# Single-residue swaps in a minibinder against a DUF2314 protein

The target was a DUF2314 domain-containing protein from an unclassified member of the Caudoviricetes, the tailed phages. Its binding site consisted mostly of loops, with a few neighboring strand residues.

Target sequence: MLRQKISFINGEEMNRLHPATFEIPSENFRRNVPDGAYVKVGLKKEGEMSERFWAKVTKSRVVDGNIRYEAEVSNDLVFYNYKFGDKIGFGPENVLGYTEN

Starting minibinder, 84 residues: NYVEIDPQKIKAMSEKELAAFLEEIKGNFSKEGALNIVKEIMQRFARAGLKFSPKQIQALKNFLKRFPTQAAKQMIDSLEDLLQ

Structure prediction before any mutation:
């Protein structure tokens, strides 16, 4: 049924396609995000505005050989119906940025 | 108050014309209304498959920076996805 699926921007793919203009954190960082860290991710939906936002990583695990992060949305979103504290999940390929404080 | 949001007309604007258009919006609408108009412009560009030039992006960022809300900050960050 779902034709217009909301998904996370794949930063690895975007960096591969646009290496000069779409920068992402190193693979080592993206695979080793510690609990409590803030990362930037993005949601997209075909034919709609995408949105980049901060999320606080609360847990990481390995599922079928792949790293998965659980995180909480850090601000109400503008273009999508996600609110502060909402739980989301993504992988290292979706980590678009980070803050070092 | 009413403002026409035609993405093709906006796409054709120079940076200077866009800045003037945004200033007219700010003068005719509340803060919340002005932000909603910019949100709608961004959404219509995405739906039309249109991108802003770098100069147009800068005009939009300069305008949005005048709003001290988290929504405006997230709109600024998200403008990168509409860059030509």
């Amino acid at each position: 049924m779902l034709r217009q699926k909301i998904s996370f921007i794949n930063g690895e793919e975007m960096n591969r396609l646009h290496p000069a203009t779409f920068e992402i954190p190193s693979e080592n960082f993206r695979r080793n995000v510690p609990d409590g860290a803030y990362v930037k991710v993005g949601l997209k939906k075909e034919g709609e505005m995408s949105e980049r936002f901060w999320a606080k990583v609360t847990k990481s695990r390995v599922v079928d050989g792949n790293i998965r992060y659980e995180a909480e949305v850090s601000n109400d979103l503008v273009f999508y119906n996600y609110k502060f504290g909402d739980k989301i999940g993504f992988g290292p390929e979706n980590v678009l940025g980070y803050t070092e404080n | 108050n009413y403002v026409e949001i035609d993405p093709q007309k906006i796409k054709a604007m120079s940076e200077k014309e866009l800045a003037a258009f945004l200033e007219e919006i700010k003068g005719n609408f509340s803060k919340e209304g002005a932000l909603n108009i910019v949100k709608e412009i961004m959404q219509r560009f995405a739906r039309a498959g249109l991108k802003f030039s770098p100069k147009q992006i800068q005009a939009l960022k300069n305008f949005l920076k005048r709003f001290p809300t988290q929504a405006a900050k997230q709109m600024i960050d998200s403008l990168e996805d509409l860059l030509q």

The site combined a hydrophobic patch (Met49, Val78 and Phe79) with charged and polar residues, including Lys40, Glu48, Ser50, Glu51, Arg52 and Asn75. The binder faced it with helices 3 and 5. All structures and binding changes were computed from predicted interfaces, not measured. Each round made one swap in the best design so far, called the reference.

## Round 1: A71L

According to the model, A71L probably lowered affinity for the target. Ala71, in binder helix 5, had only grazed target Val78, and with leucine there the binder could not be placed confidently. Although a larger hydrophobic side chain can improve packing, this position may have lacked room for one. The starting design remained the reference.

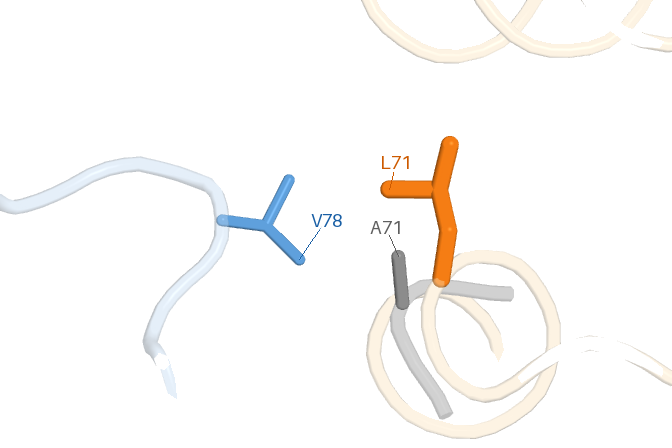
A71L beside target Val78, with the old side chain in gray, the new one in orange and the target residue in blue. Dashes in these pictures mark polar contacts in a single prediction; the description keeps to bonds found in a majority of the models.

## Round 2: D81P

Predicted binding after D81P was weaker. Asp81, in binder helix 5, had packed against and hydrogen-bonded to target Ser50 while forming a salt bridge with target Arg52. Proline can supply neither polar interaction and tends to disrupt helices, so either effect could have contributed. No reliable pose emerged, and the swap was dropped.

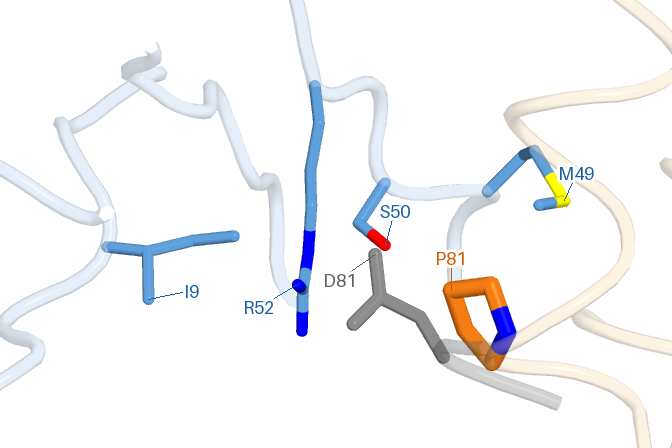
D81P with target Ile9, Met49, Ser50 and Arg52.

## Round 3: D81Q

D81Q was evaluated next and was predicted to bind more weakly than the reference. Glutamine suits a helix and can form hydrogen bonds, but it is neutral and longer than aspartate. The result suggested that target Ser50 and Arg52 favored aspartate's charge, its short reach or both, although the variant's pose was too uncertain to tell. The binder kept Asp81.

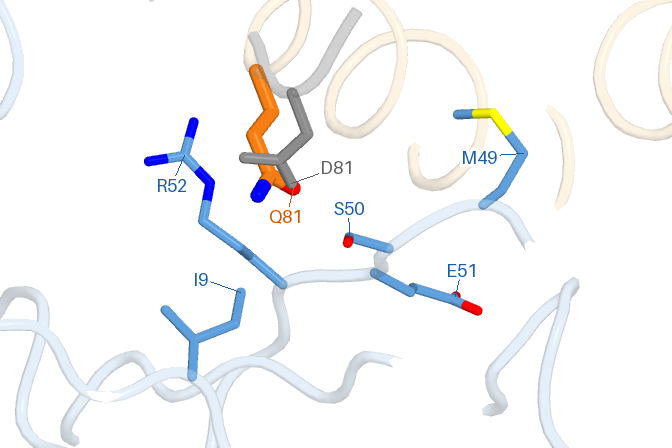
D81Q with target Ile9, Met49, Ser50, Glu51 and Arg52.

## Round 4: M75I

The M75I mutant looked like a step backward in the predictions. Met75, in binder helix 5, had rested against target Val78 and Phe79, whereas the variant had no dependable placement. Isoleucine is also hydrophobic, but it is shorter and branches next to the backbone, so it may have fitted this patch less well than flexible methionine. The swap was discarded.

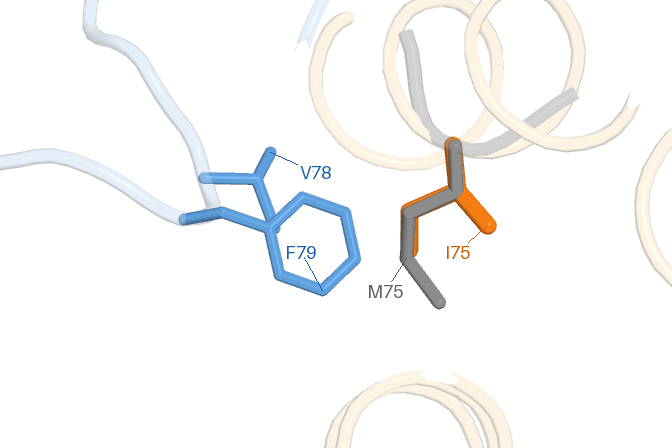
M75I beside target Val78 and Phe79.

## Round 5: E80A

The E80A change seemed to leave modelled binding about the same. Glu80, in binder helix 5, made only glancing contact with target Arg52, as did the alanine that replaced it. The acidic group apparently contributed little in this design, despite the nearby positive charge. The reference retained Glu80.

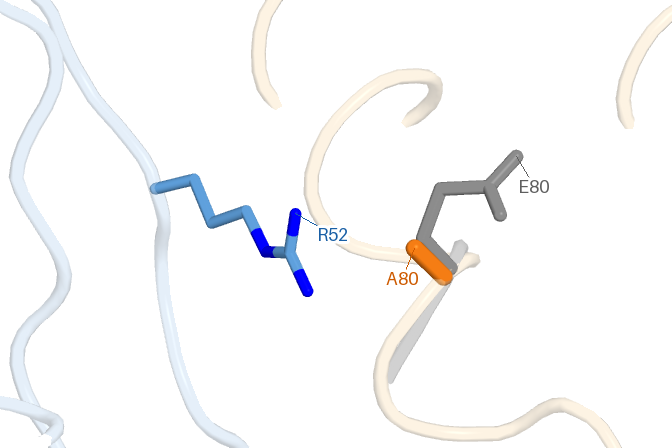
E80A beside target Arg52.

## Round 6: M75Q

M75Q pushed predicted binding downward. Glutamine roughly matches methionine in length and flexibility, but it would present a polar amide to target Val78 and Phe79, where binder Met75 had packed. No trustworthy pose was obtained. Together with the isoleucine result, this suggested that both shape and hydrophobicity mattered, and Met75 stayed.

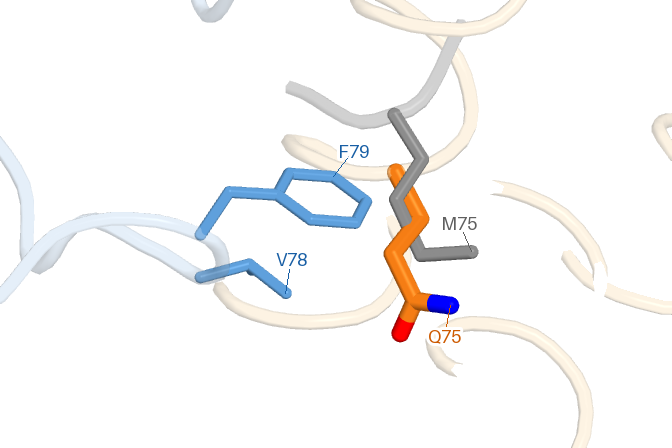
M75Q with target Val78 and Phe79.

## Round 7: D81E

Per the model, D81E probably reduced affinity for the target. Glutamate preserved the charge of binder Asp81 and added just one methylene group, yet the complex could no longer be modelled with confidence. Charge alone therefore seemed insufficient. A need for aspartate's short geometry beside target Ser50 would fit the proline, glutamine and glutamate results alike. The reference was unchanged.

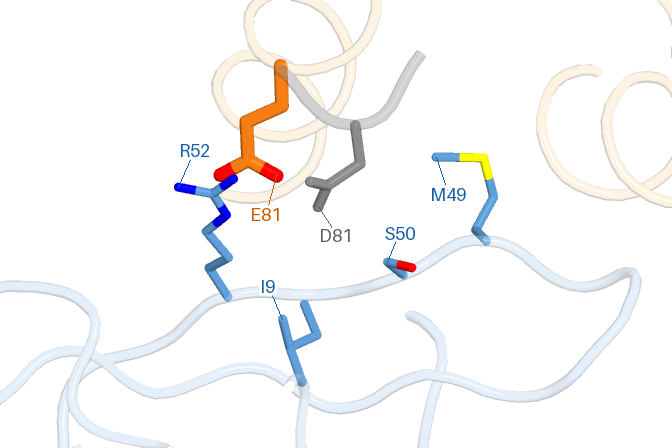
D81E with target Ile9, Met49, Ser50 and Arg52.

## Round 8: A46S

Computed binding after A46S was weaker. Ala46, in binder helix 3, had nestled against target Glu48 and Met49, while the serine variant's position on the target was uncertain. Serine may have put a hydroxyl into a snug spot without a hydrogen-bond partner, and it also favors helices less than alanine does. The swap was not kept.

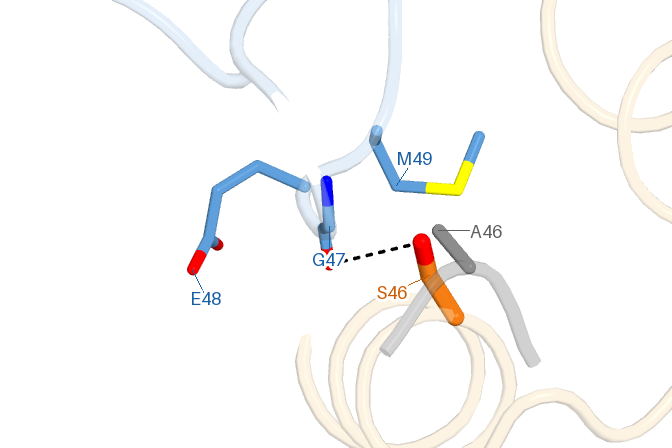
A46S beside target Gly47, Glu48 and Met49.

## Round 9: M75W

On evaluation, M75W was expected to bind more weakly than the reference. Tryptophan offered target Val78 and Phe79 more hydrophobic surface than binder Met75 had, but it yielded no convincing pose. Its large, rigid rings may not have fitted the space that methionine occupied. The starting design remained the reference.

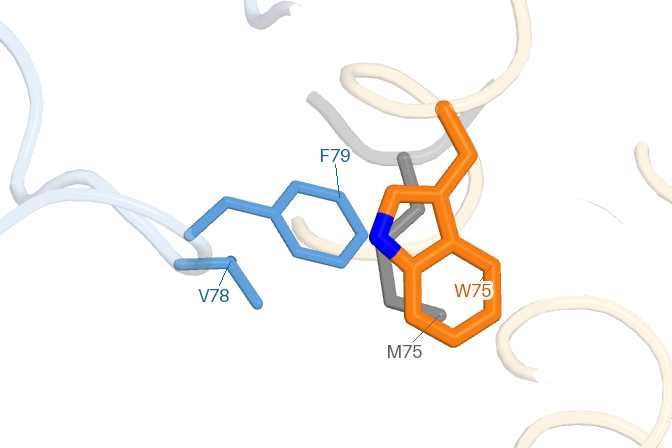
M75W with target Val78 and Phe79.

## Round 10: K39L

In the model, the K39L mutant looked like a setback. Lys39, in binder helix 3, had played two roles, packing against target Val78 and Phe79 and hydrogen-bonding to the Val78 backbone. Leucine's side chain can pack but cannot donate that bond, which may explain why no well-defined complex was found. Lys39 was retained.

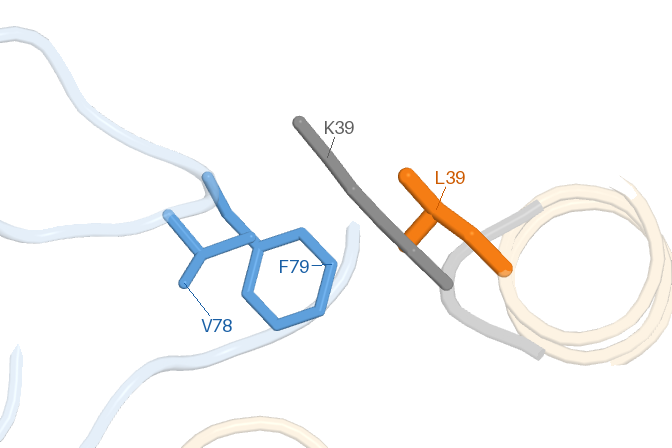
K39L beside target Val78 and Phe79.

## Round 11: E40T

The E40T change appeared to help predicted binding greatly. Neither glutamate nor threonine at this position in binder helix 3 made a lasting contact with the target. Elsewhere, binder Glu80 began to pack against target Arg52, but that hardly explained so large a gain. An indirect effect on the binder's fold or charge was possible. The E40T design became the reference.

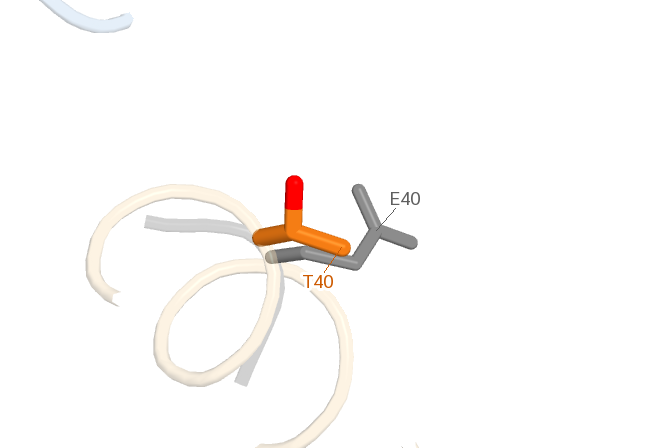
E40T, with no target residue close enough to be drawn.

## Round 12: G33A

G33A pushed computed binding sharply upward. Position 33, also in binder helix 3, had no persistent target contact before or after the swap. Alanine favors helices much more than glycine does, so it may have steadied the helix that carried Lys39, Met42 and Ala46.

Contacts also shifted along binder helix 5. Asp77 gained a backbone hydrogen bond with target Arg52, and Ser78 moved its hydrogen bond from the backbone of target Arg52 to that of target Ser50. Binder Glu80 exchanged its packing against Arg52 for a salt bridge, while Asp81 lost its own bridge to that arginine. No single shift could be credited with the gain. The new reference carried G33A/E40T.

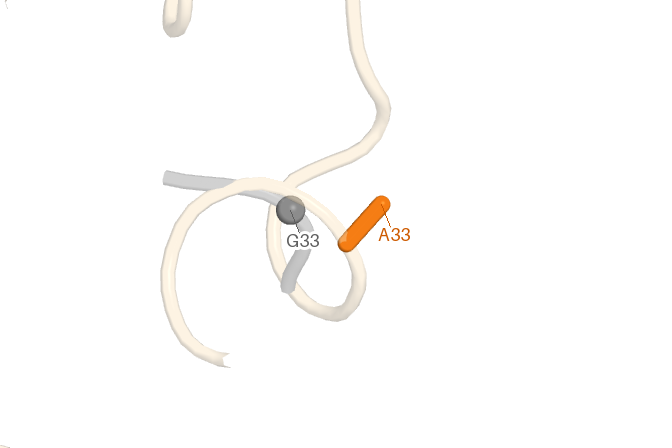
G33A, with no target residue near enough to appear.

## Round 13: Y2E

The model indicated that Y2E probably lowered affinity by a large margin. Neither Tyr2 nor its replacement, in a loop at the binder's N-terminus, touched the target consistently. Binder Asp81 regained its salt bridge with target Arg52, so the contacts did not explain the loss. Replacing an aromatic ring with a charge may have disturbed the binder's own packing. The swap was rejected.

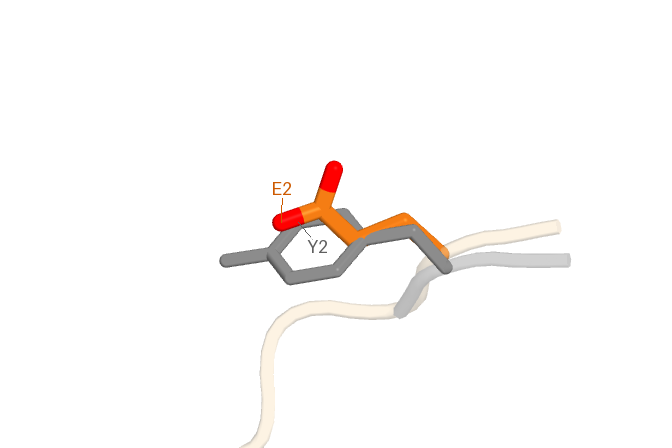
Y2E, with the old binder laid onto the new pose and no target residue close enough to be drawn.

## Round 14: Q70H

Modelled binding after Q70H was weaker. In the reference, Gln70 of binder helix 5 packed against target Asn75; histidine kept that packing and added a hydrogen bond. Farther along the helix, binder Asp77 lost its backbone hydrogen bond with target Arg52, and the salt bridge to that arginine passed from binder Glu80 to Asp81. Binder Ser78 switched from the backbone of target Ser50 back to that of Arg52. This rearrangement may have outweighed the added bond, and Gln70 was kept.

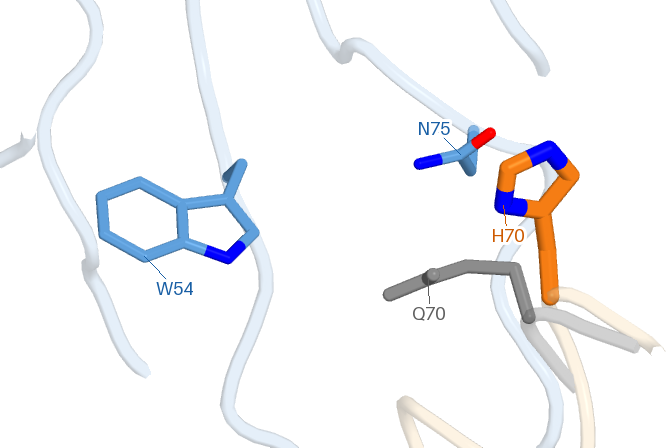
Q70H beside target Trp54 and Asn75.

## Round 15: D77E

D77E was evaluated and was predicted to bind more strongly than the reference. In binder helix 5, glutamate preserved the salt bridge that Asp77 had made with target Lys40, but not the backbone hydrogen bond with target Arg52.

Elsewhere, binder Gln74 gained packing against target Asn75, and binder Gln84 gained a hydrogen bond to target Thr21. Binder Asp81 took over the Arg52 salt bridge from Glu80, while giving up its packing against target Met49 and its hydrogen bond to the target Ser50 backbone. The longer side chain may have held Lys40 while letting the helix settle differently. The swap was carried forward.

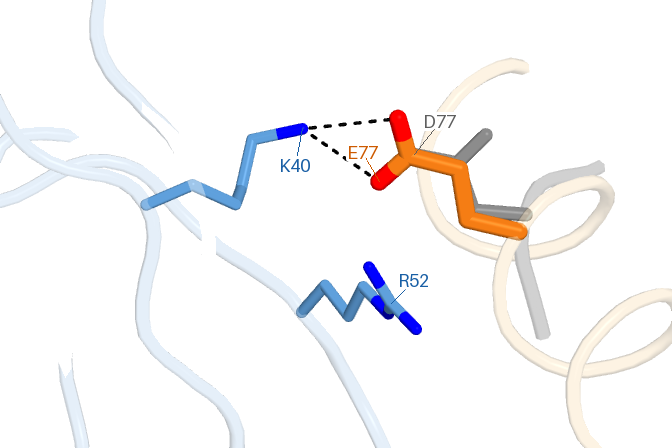
D77E with target Lys40 and Arg52.

## Round 16: M75S

The M75S mutant looked like a large step backward in predicted binding. Binder Met75 still lay against target Val78 and Phe79 in the reference, and the serine variant could not be positioned reliably. Being small and polar, serine probably left that patch poorly covered. The swap was dropped.

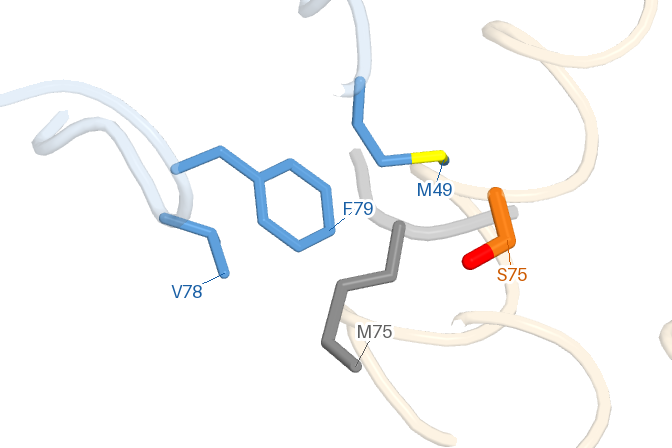
M75S with target Met49, Val78 and Phe79.

## Final design

The best design was G33A/E40T/D77E. It had a confidently modelled interface and was predicted to bind far better than the starting design.

Final sequence: NYVEIDPQKIKAMSEKELAAFLEEIKGNFSKEAALNIVKTIMQRFARAGLKFSPKQIQALKNFLKRFPTQAAKQMIESLEDLLQ

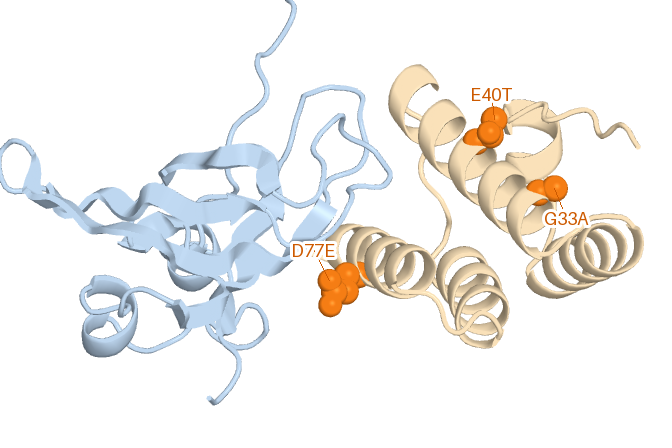
The final complex, with the target in pale blue, the binder in pale orange and the side chains changed by G33A/E40T/D77E as orange spheres.

## What the target wants from a binder

The predictions favored close coverage of the target's hydrophobic patch. Binder Lys39 and Met75 covered target Val78 and Phe79, Gln43 lay against Phe79, Met42 spanned Met49 and Phe79, and Ala46 and Leu82 met Met49. Among those tested, position 75 favored a flexible, unbranched hydrophobic side chain, position 46 a small nonpolar one, and position 39 one able both to pack and to donate a hydrogen bond.

Around that patch, the modelled interface paired binder Arg47 with target Glu48, Gln70 with Asn75, Gln74 with Glu51 and the Asp76 backbone, Ser78 with the Ser50 backbone, and Gln84 with Thr21 and Phe22. The preferred length of an acidic side chain depended on its position: glutamate at 77, facing target Lys40, but aspartate at 81, facing target Ser50 and Arg52.

The predictions argued against the tested replacements for binder Lys39, Ala46, Met75 and Asp81, and against leucine at 71 or histidine at 70. They also favored attention to positions without steady target contacts, since binder Ala33 and Thr40 gave the largest computed gains, while glutamate in place of Tyr2 caused a large computed loss.